Reading a nanobody interface on a TonB C-terminal domain

The binder covers a composite surface of a TonB C-terminal domain-containing protein from Rubricoccus marinus: an exposed strand, the helix beside it, and loops from both ends of the chain. All structures and binding effects here are computed rather than measured, and may be mistaken.

Target sequence: MAPVDPRDQPLADWNAVADSVGYPELARRARIEATVPATVRLDARGRAARVEVSSASAIHVMLRDAAEDGLKSAVYEPAQRGTNPFAGDVDVVVIFRSRLCGTPVRF

Starting nanobody: QVKLEESGGGSVQTGGSLRLTCAASGRTSGIDAMGWFRQAPGKEREFVSGIDLGIGIAGYADSVKGRFTISRDNAKNTVDLQMNSLKPEDTAIYYCAAIVTTDNDGAEVRVYYWGQGTQVTVSS

Modelled complex:
């Protein structure tokens, strides 16, 4: 993973992006949890041209697919250099926890 | 856009000190933590230190505890990493990161914005 020019890092309404990712009900009821690292590769129009999710074996396929599908369907703002839109990548981690407690930011 | 600018990198002898600064500008209102990661040639990027911008709690990788100190200045939108007792193993490109975390009913999404990186070289 290499850093990118800050001008090439897309923006989004990240709450809206999170709303596009659903916690599958079967996984929630079974208390199946995961932390799913992903990279969203956006084209110059802000569409997710490719979403690369972690293939780690500890991540249940149901959650991996939910993260991938949600990130692909979300709406993003394309990266900009001046007034010109550019393709760019954004690193995200999707976290599925069956129970939330007030939690400080984890690094 | 979110812009992160690192400064303070350079070359130093073993046992020396450096202070890195990262300044955030642009659309910063959603950032709830900032920190530092590093990547040596041929290695994966690793966490070094981070700080919660609201409550000020800091975290450190075991390899740097006691030698590195992170601090924030919310008025300047900056974080500093004071690096003391530097070792050749600390040689890496150091990247500032800004973290945006969502809080909703579905899945939590944590987003990492990166700086360009600044080289730190520690010679023996």
């Amino acid at each position: 993973m290499a850093p990118v020019d800050p001008r090439d890092q897309p923006l989004a309404d990240w709450n809206a992006v999170a709303d596009s990712v659903g916690y599958p009900e079967l996984a929630r009821r079974a208390r199946i949890e995961a932390t799913v690292p992903a990279t969203v590769r956006l084209d110059a129009r802000g569409r997710a041209a490719r979403v690369e999710v972690s293939s780690a074996s500890a991540i249940h396929v149901m959650l991996r697919d939910a993260a991938e599908d949600g990130l692909k369907s979300a709406v993003y703002e394309p990266a900009q250099r001046g007034t010109n839109p550019f393709a760019g990548d954004v690193d995200v981690v999707v976290i599925f926890r069956s129970r939330l407690c007030g939690t400080p930011v984890r690094f | 856009q979110v812009k992160l600018e690192e400064s303070g990198g350079g070359s130093v002898q073993t046992g020396g000190s450096l202070r890195l600064t990262c300044a955030a500008s642009g659309r910063t209102s959603g950032i709830d933590a900032m920190g530092w990661f590093r990547q040596a040639p041929g290695k994966e990027r690793e966490f070094v230190s981070g700080i919660d911008l609201g409550i000020g709690i800091a975290g450190y990788a075991d390899s740097v505890k006691g030698r590195f100190t992170i601090s924030r200045d919310n008025a300047k939108n900056t974080v500093d990493l004071q690096m003391n007792s530097l070792k050749p193993e600390d040689t890496a490109i150091y990247y500032c990161a800004a973290i945006v975390t969502t809080d909703n009913d579905g899945a939590e999404v944590r987003v990492y914005y990166w700086g360009q990186g600044t080289q730190v070289t520690v010679s023996s």

Numbering runs sequentially along each chain, not by an antibody scheme. The nanobody's CDR3 lies along the target's D91 to I95, pairing backbone to backbone. Each candidate is built from the incumbent, the best design so far, and compared with it.

What happens with D52Q and R110T? The binder's D52, in CDR2, only grazes the target's V105 and F107, while its R110, in CDR3, pairs with the backbone of target V93 and packs and hydrogen-bonds with target R106. The candidate is computed to be strongly unfavorable. No reliable pose emerges, so there are no new contacts to read. Threonine may be too short to replace arginine, but either substitution could be responsible.

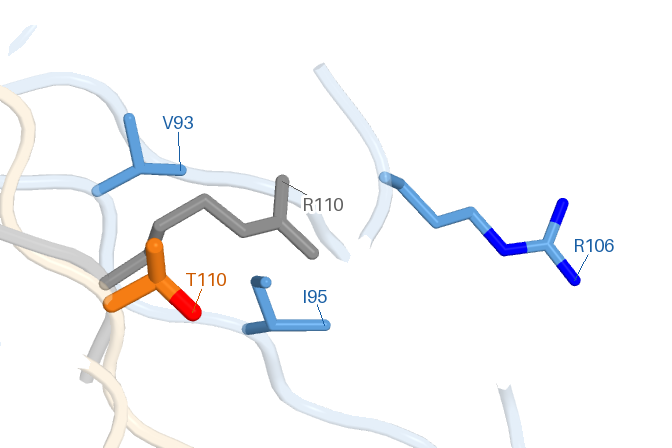
R110T laid onto the earlier design's pose near target V93, I95 and R106, with the old side chain gray, the new one orange and target residues blue. Each close-up shows one of several predicted models, with close polar atoms joined by dashes; the discussion ignores those that don't recur across predictions.

How about R110K, together with A107V, at a CDR3 alanine that rests on the target's F96? This pair is computed to be favorable, and both substitutions enter the incumbent. The binder's V107 now reaches target V21 and Y23 as well as F96. Its K110 keeps the V93 pairing, packs against target I95 and V105, and hydrogen-bonds to the V105 backbone. Valine plausibly fills a hydrophobic niche, while lysine offers a long nonpolar stem with a polar tip, though their shares cannot be separated.

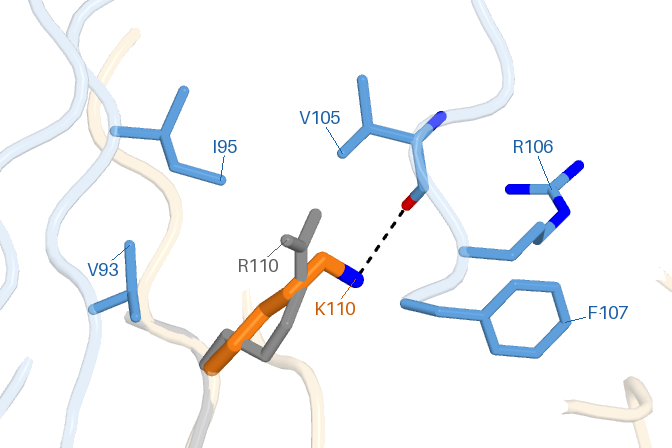
R110K with target V93, I95, V105, R106 and F107.

What do E108Y and Y113V do to CDR3? The binder's E108 pairs with and packs on target I95 and forms a salt bridge with R97. Its Y113 lies against target Q9 and L11 and hydrogen-bonds to W14 and the P10 backbone. The result is computed to be unfavorable. The new tyrosine keeps I95 and adds target L100 but gives up the salt bridge, the valine merely brushes Q9, and the pose shifts. Added packing apparently fails to repay the lost polar contacts.

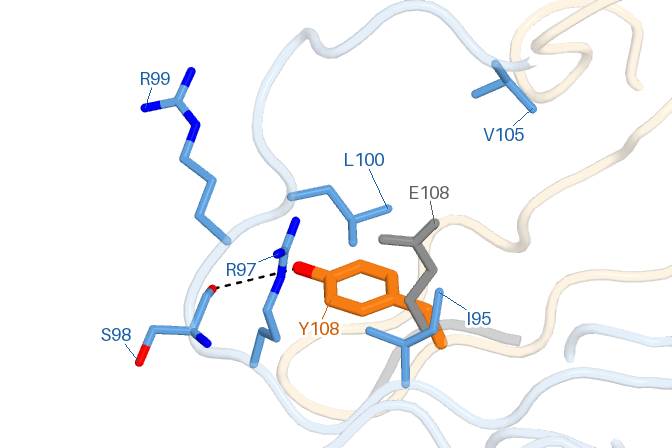
E108Y beside target I95, R97, L100 and V105.

Where do I51Q and I99S lead? The binder's I51, in CDR2, hardly meets the target's F107, whereas its I99, in CDR3, packs against that ring. The exchange is computed to be unfavorable. Glutamine remains just as marginal, and serine holds no steady contact. A small polar side chain is probably a poor partner for phenylalanine, although I51Q could also disturb the nanobody's own packing.

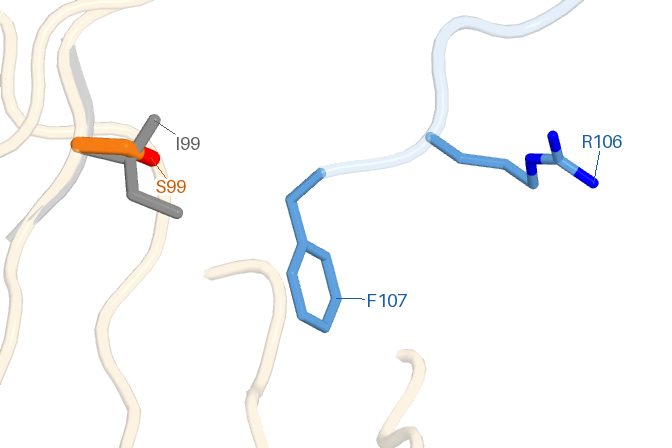
I99S near target R106 and F107.

What follows from N104R and Y113Q? In CDR3, N104 hydrogen-bonds to the target's D19, and Y113 holds target Q9, P10, L11 and W14. Together they are computed to be strongly unfavorable. The arginine packs along target N15, A18 and D19 and makes a salt bridge with D19, but the glutamine only skims Q9 and W14, and the binder's R27 loses target L11 and E77. Losing the tyrosine looks the likelier cause.

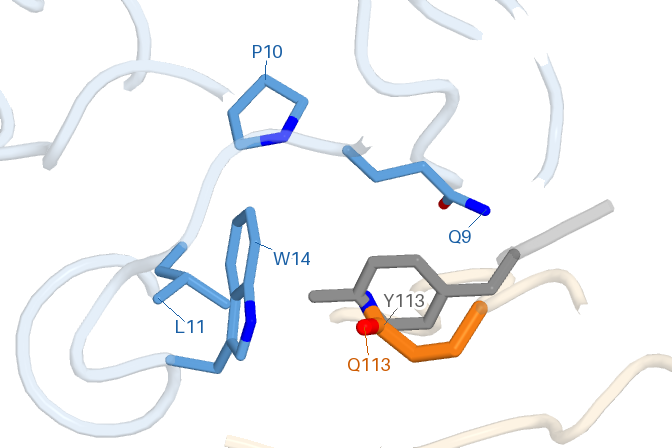
Y113Q with target Q9, P10, L11 and W14.

How does the interface take A33R and V107S? The binder's A33, in CDR1, touches target F107, and its V107 sits among target V21, Y23 and F96. This candidate is computed to be unfavorable. The arginine adds packing on target V105 and a hydrogen bond to the target's R106 backbone, while the binder's K110 loses V105. The serine keeps F96 and bonds to the V21 backbone but loses its packing on V21 and Y23. The new hydrogen bonds may be poor compensation for that nonpolar contact.

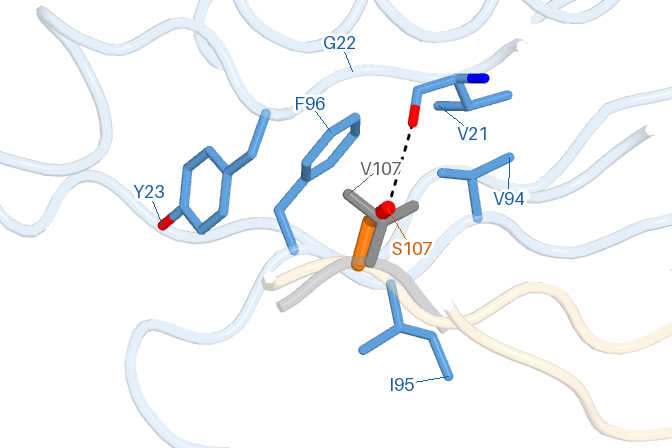
V107S among target V21, G22, Y23 and F96.

What comes of G50E and D52A in CDR2? Both original residues lie at the fringe of the target's F107, with D52 also just reaching target R106. The combination is computed to be unfavorable. Neither replacement makes a lasting contact, and the binder's A33 and F47 lose their packing on F107. Perhaps a glutamate in place of glycine crowds the space that receives the ring.

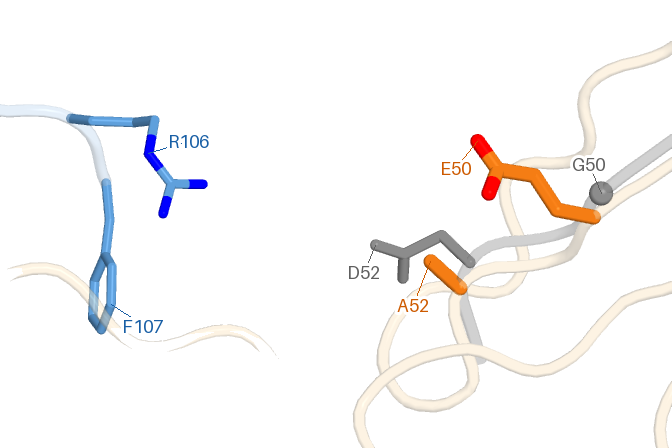
D52A and G50E near target R106 and F107.

And G59M with V109G? The binder's G59, in CDR2, is barely in reach of target F107, and its V109, in CDR3, packs on A18 of the target helix. The pair is computed to be strongly unfavorable and yields no dependable pose. Glycine could remove helix packing and loosen the paired strand, or methionine could crowd F107, but there are no contacts to decide between these ideas.

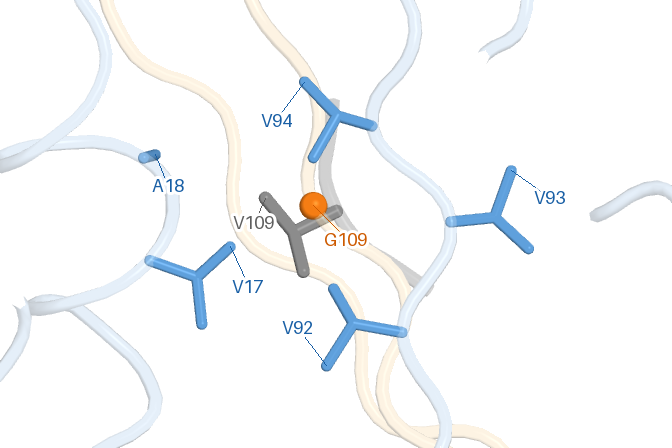
V109G with target V17, A18 and V92 to V94.

What is the effect of V100I and Y113I? The binder's V100, in CDR3, only brushes target W14, while Y113 hydrogen-bonds to it and to P10 and packs on Q9 and L11. The net change is computed to be unfavorable. The binder's I100 does pack on W14, but I113 retains only a faint touch of Q9. Isoleucine has neither tyrosine's reach nor its hydroxyl, which may outweigh any gain at position 100.

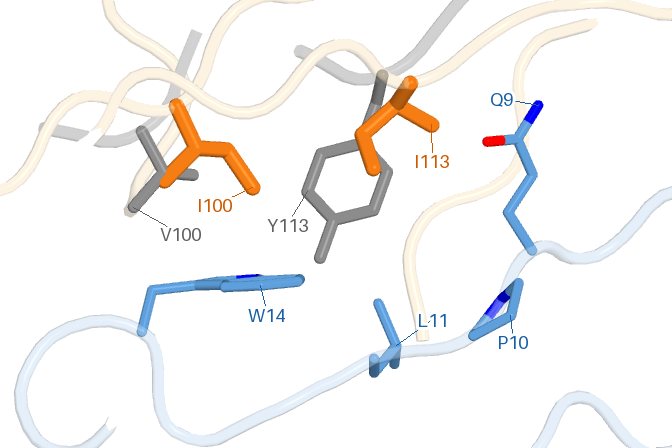
Y113I and V100I with target Q9, P10, L11 and W14.

What if N104R comes with V111A? The binder's N104 hydrogen-bonds to target D19, and its V111, in CDR3, packs on target W14 and V92. This time the change is computed to be favorable, and the incumbent takes both substitutions. Arginine again lies along N15 and A18 and forms the D19 salt bridge. Alanine keeps W14 but not V92, while the binder's V100 and V109 gain packing on W14. The smaller residue may let CDR3 settle against the helix. Arginine's presence here also supports blaming Y113Q for the earlier loss.

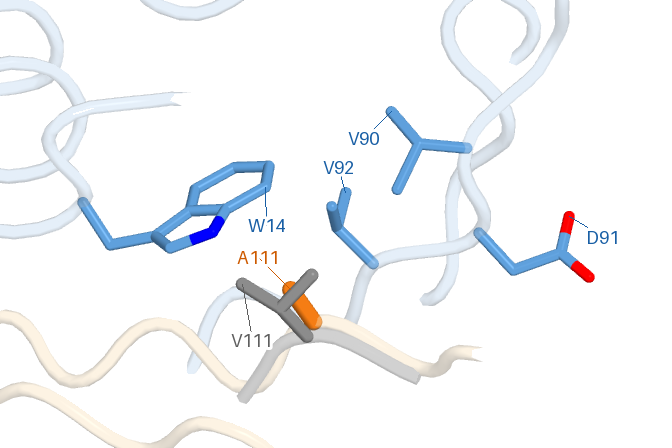
V111A beside target W14, V90, D91 and V92.

How do I99N and Y113L fare? The binder's I99 rests on target F107, and its Y113 occupies the site formed by target Q9 to W14. They are computed to be strongly unfavorable, with no trustworthy pose. Asparagine is polar and leucine lacks a hydroxyl, so the candidate probably weakens its hold on both of the target's terminal regions at once.

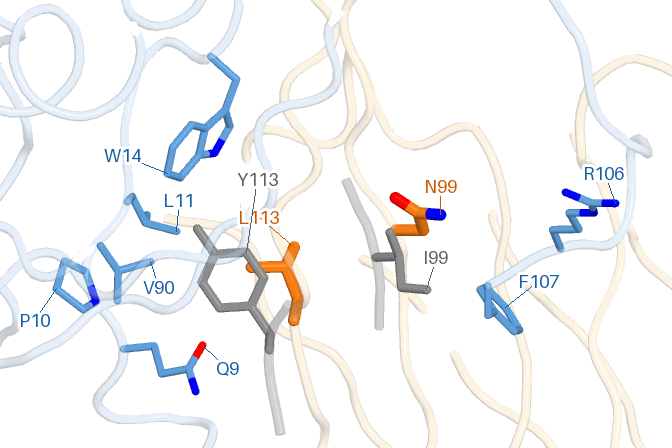
Y113L and I99N with target Q9, P10, L11, W14 and F107.

What should we expect from D105A and Y112G in CDR3? The binder's D105 makes a salt bridge and a backbone hydrogen bond with target R28. Its Y112 pairs with the backbone of target D91 and packs on D91, V93 and F107. The outcome is computed to be strongly unfavorable. Alanine loses R28 and only grazes target Y23, and glycine keeps the backbone bond alone. Strand pairing seems insufficient without the side chains around it, though either loss could dominate.

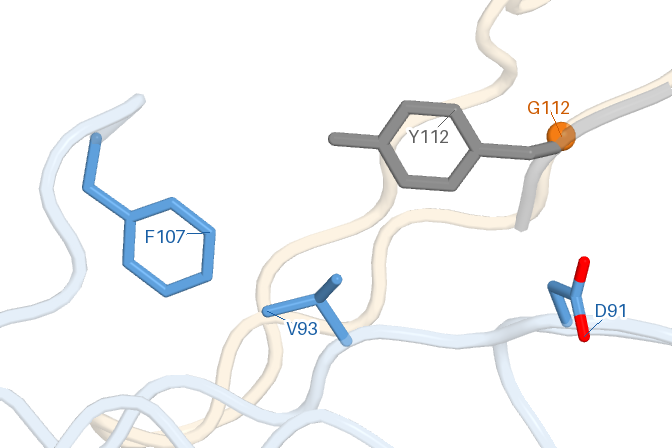
Y112G with target D91, V93 and F107.

What about V100I alongside T102V? The binder's V100 now packs on target W14, and its T102, also in CDR3, packs on W14 and N15 and hydrogen-bonds to N15. These substitutions are computed to be favorable and join the incumbent. Isoleucine stays on W14, and valine keeps both packing partners without the hydrogen bond. The contacts alone do not explain the gain, but more nonpolar surface beside the tryptophan is a reasonable guess.

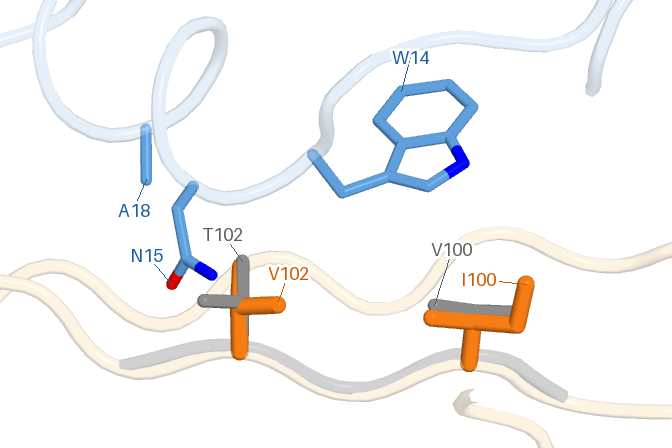
T102V and V100I against target W14, N15 and A18.

What do G106A and Y113S bring? The binder's G106, in CDR3, pairs with the backbone of target R97, and its Y113 still holds target Q9, P10, L11 and W14. The candidate is computed to be strongly unfavorable. Alanine preserves the pairing and adds target Y23, but serine scarcely reaches Q9. The pose shifts, and the binder's R27 loses target L11 and E77. The missing tyrosine is again the main suspect, although alanine might also strain the loop.

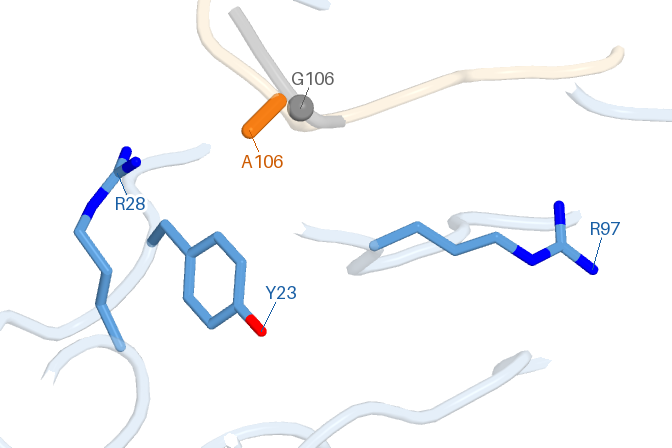
G106A near target Y23, R28 and R97.

How do E108K and A111S compare with the incumbent? The binder's E108 holds target I95 and forms the R97 salt bridge, and its A111 packs on target W14. They are computed to be unfavorable. Lysine keeps I95 but loses the bridge, while serine keeps its packing and adds a hydrogen bond to W14. As with tyrosine at position 108, the missing negative charge beside the target's arginine is a plausible cost.

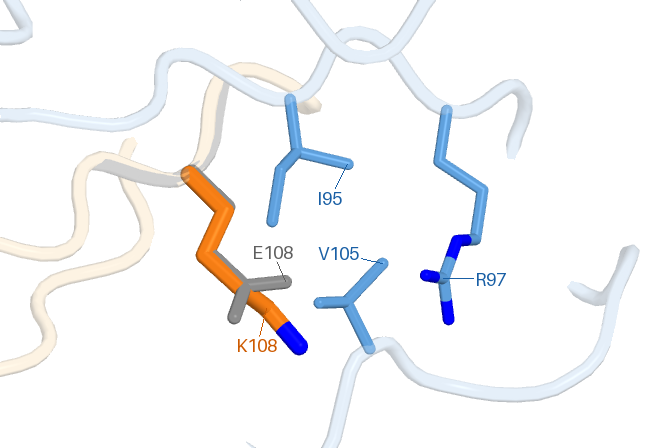
E108K with target I95, R97 and V105.

What happens when D52E accompanies I99S? The binder's D52 sits at the edge of target F107, and its I99 packs on it. This pairing is computed to be unfavorable. Glutamate finds no stable contact, and although serine does touch F107 here, the binder's K110 loses target I95 and V105. Isoleucine may help hold the target's tail in position, but its role is not isolated.

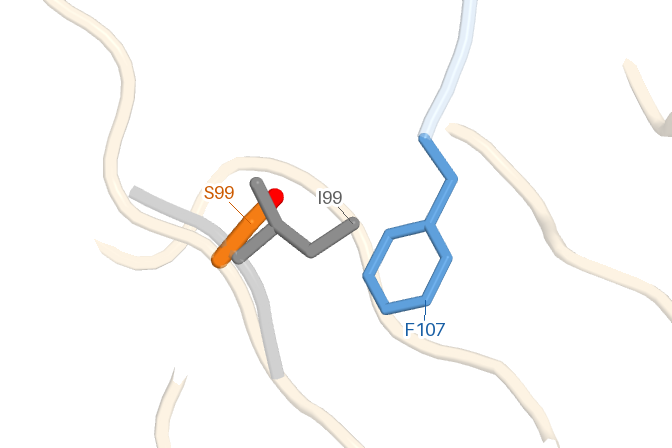
I99S next to target F107.

The best design overall carries V100I, T102V, N104R, A107V, R110K and V111A, all in CDR3. It is computed to be far more favorable than the start, with a confidently modelled interface.

Final nanobody: QVKLEESGGGSVQTGGSLRLTCAASGRTSGIDAMGWFRQAPGKEREFVSGIDLGIGIAGYADSVKGRFTISRDNAKNTVDLQMNSLKPEDTAIYYCAAIITVDRDGVEVKAYYWGQGTQVTVSS

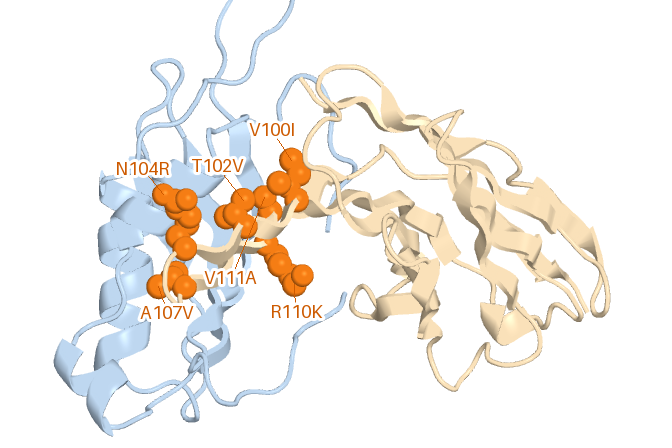
The final complex, with the target pale blue, the binder pale orange and side chains that differ from the start as orange spheres.

So what does this target want? The predictions favor a CDR3 that pairs with the backbone of target D91, V93, I95 and R97 and packs on both sides of that strand. Toward the helix, they favor nonpolar residues at binder positions 100, 102 and 109 and a small alanine at 111, all against target W14, with valine at 107 among target V21, Y23 and F96. Toward the tail, they favor binder I99 and Y112 against target F107, and K110 across target I95 and V105. The preferred charges are complementary: binder R104 with target D19, binder D105 with target R28, and binder E108 with target R97.

Substitutions always come in pairs here, so each preference is an inference. The most consistent is for tyrosine at binder position 113, since every candidate replacing it is computed to be unfavorable. The predictions also discourage small polar residues at binder positions 99 and 107, glycine at 109 or 112, loss of the acid at 108, and the CDR2 changes tried around the target's F107.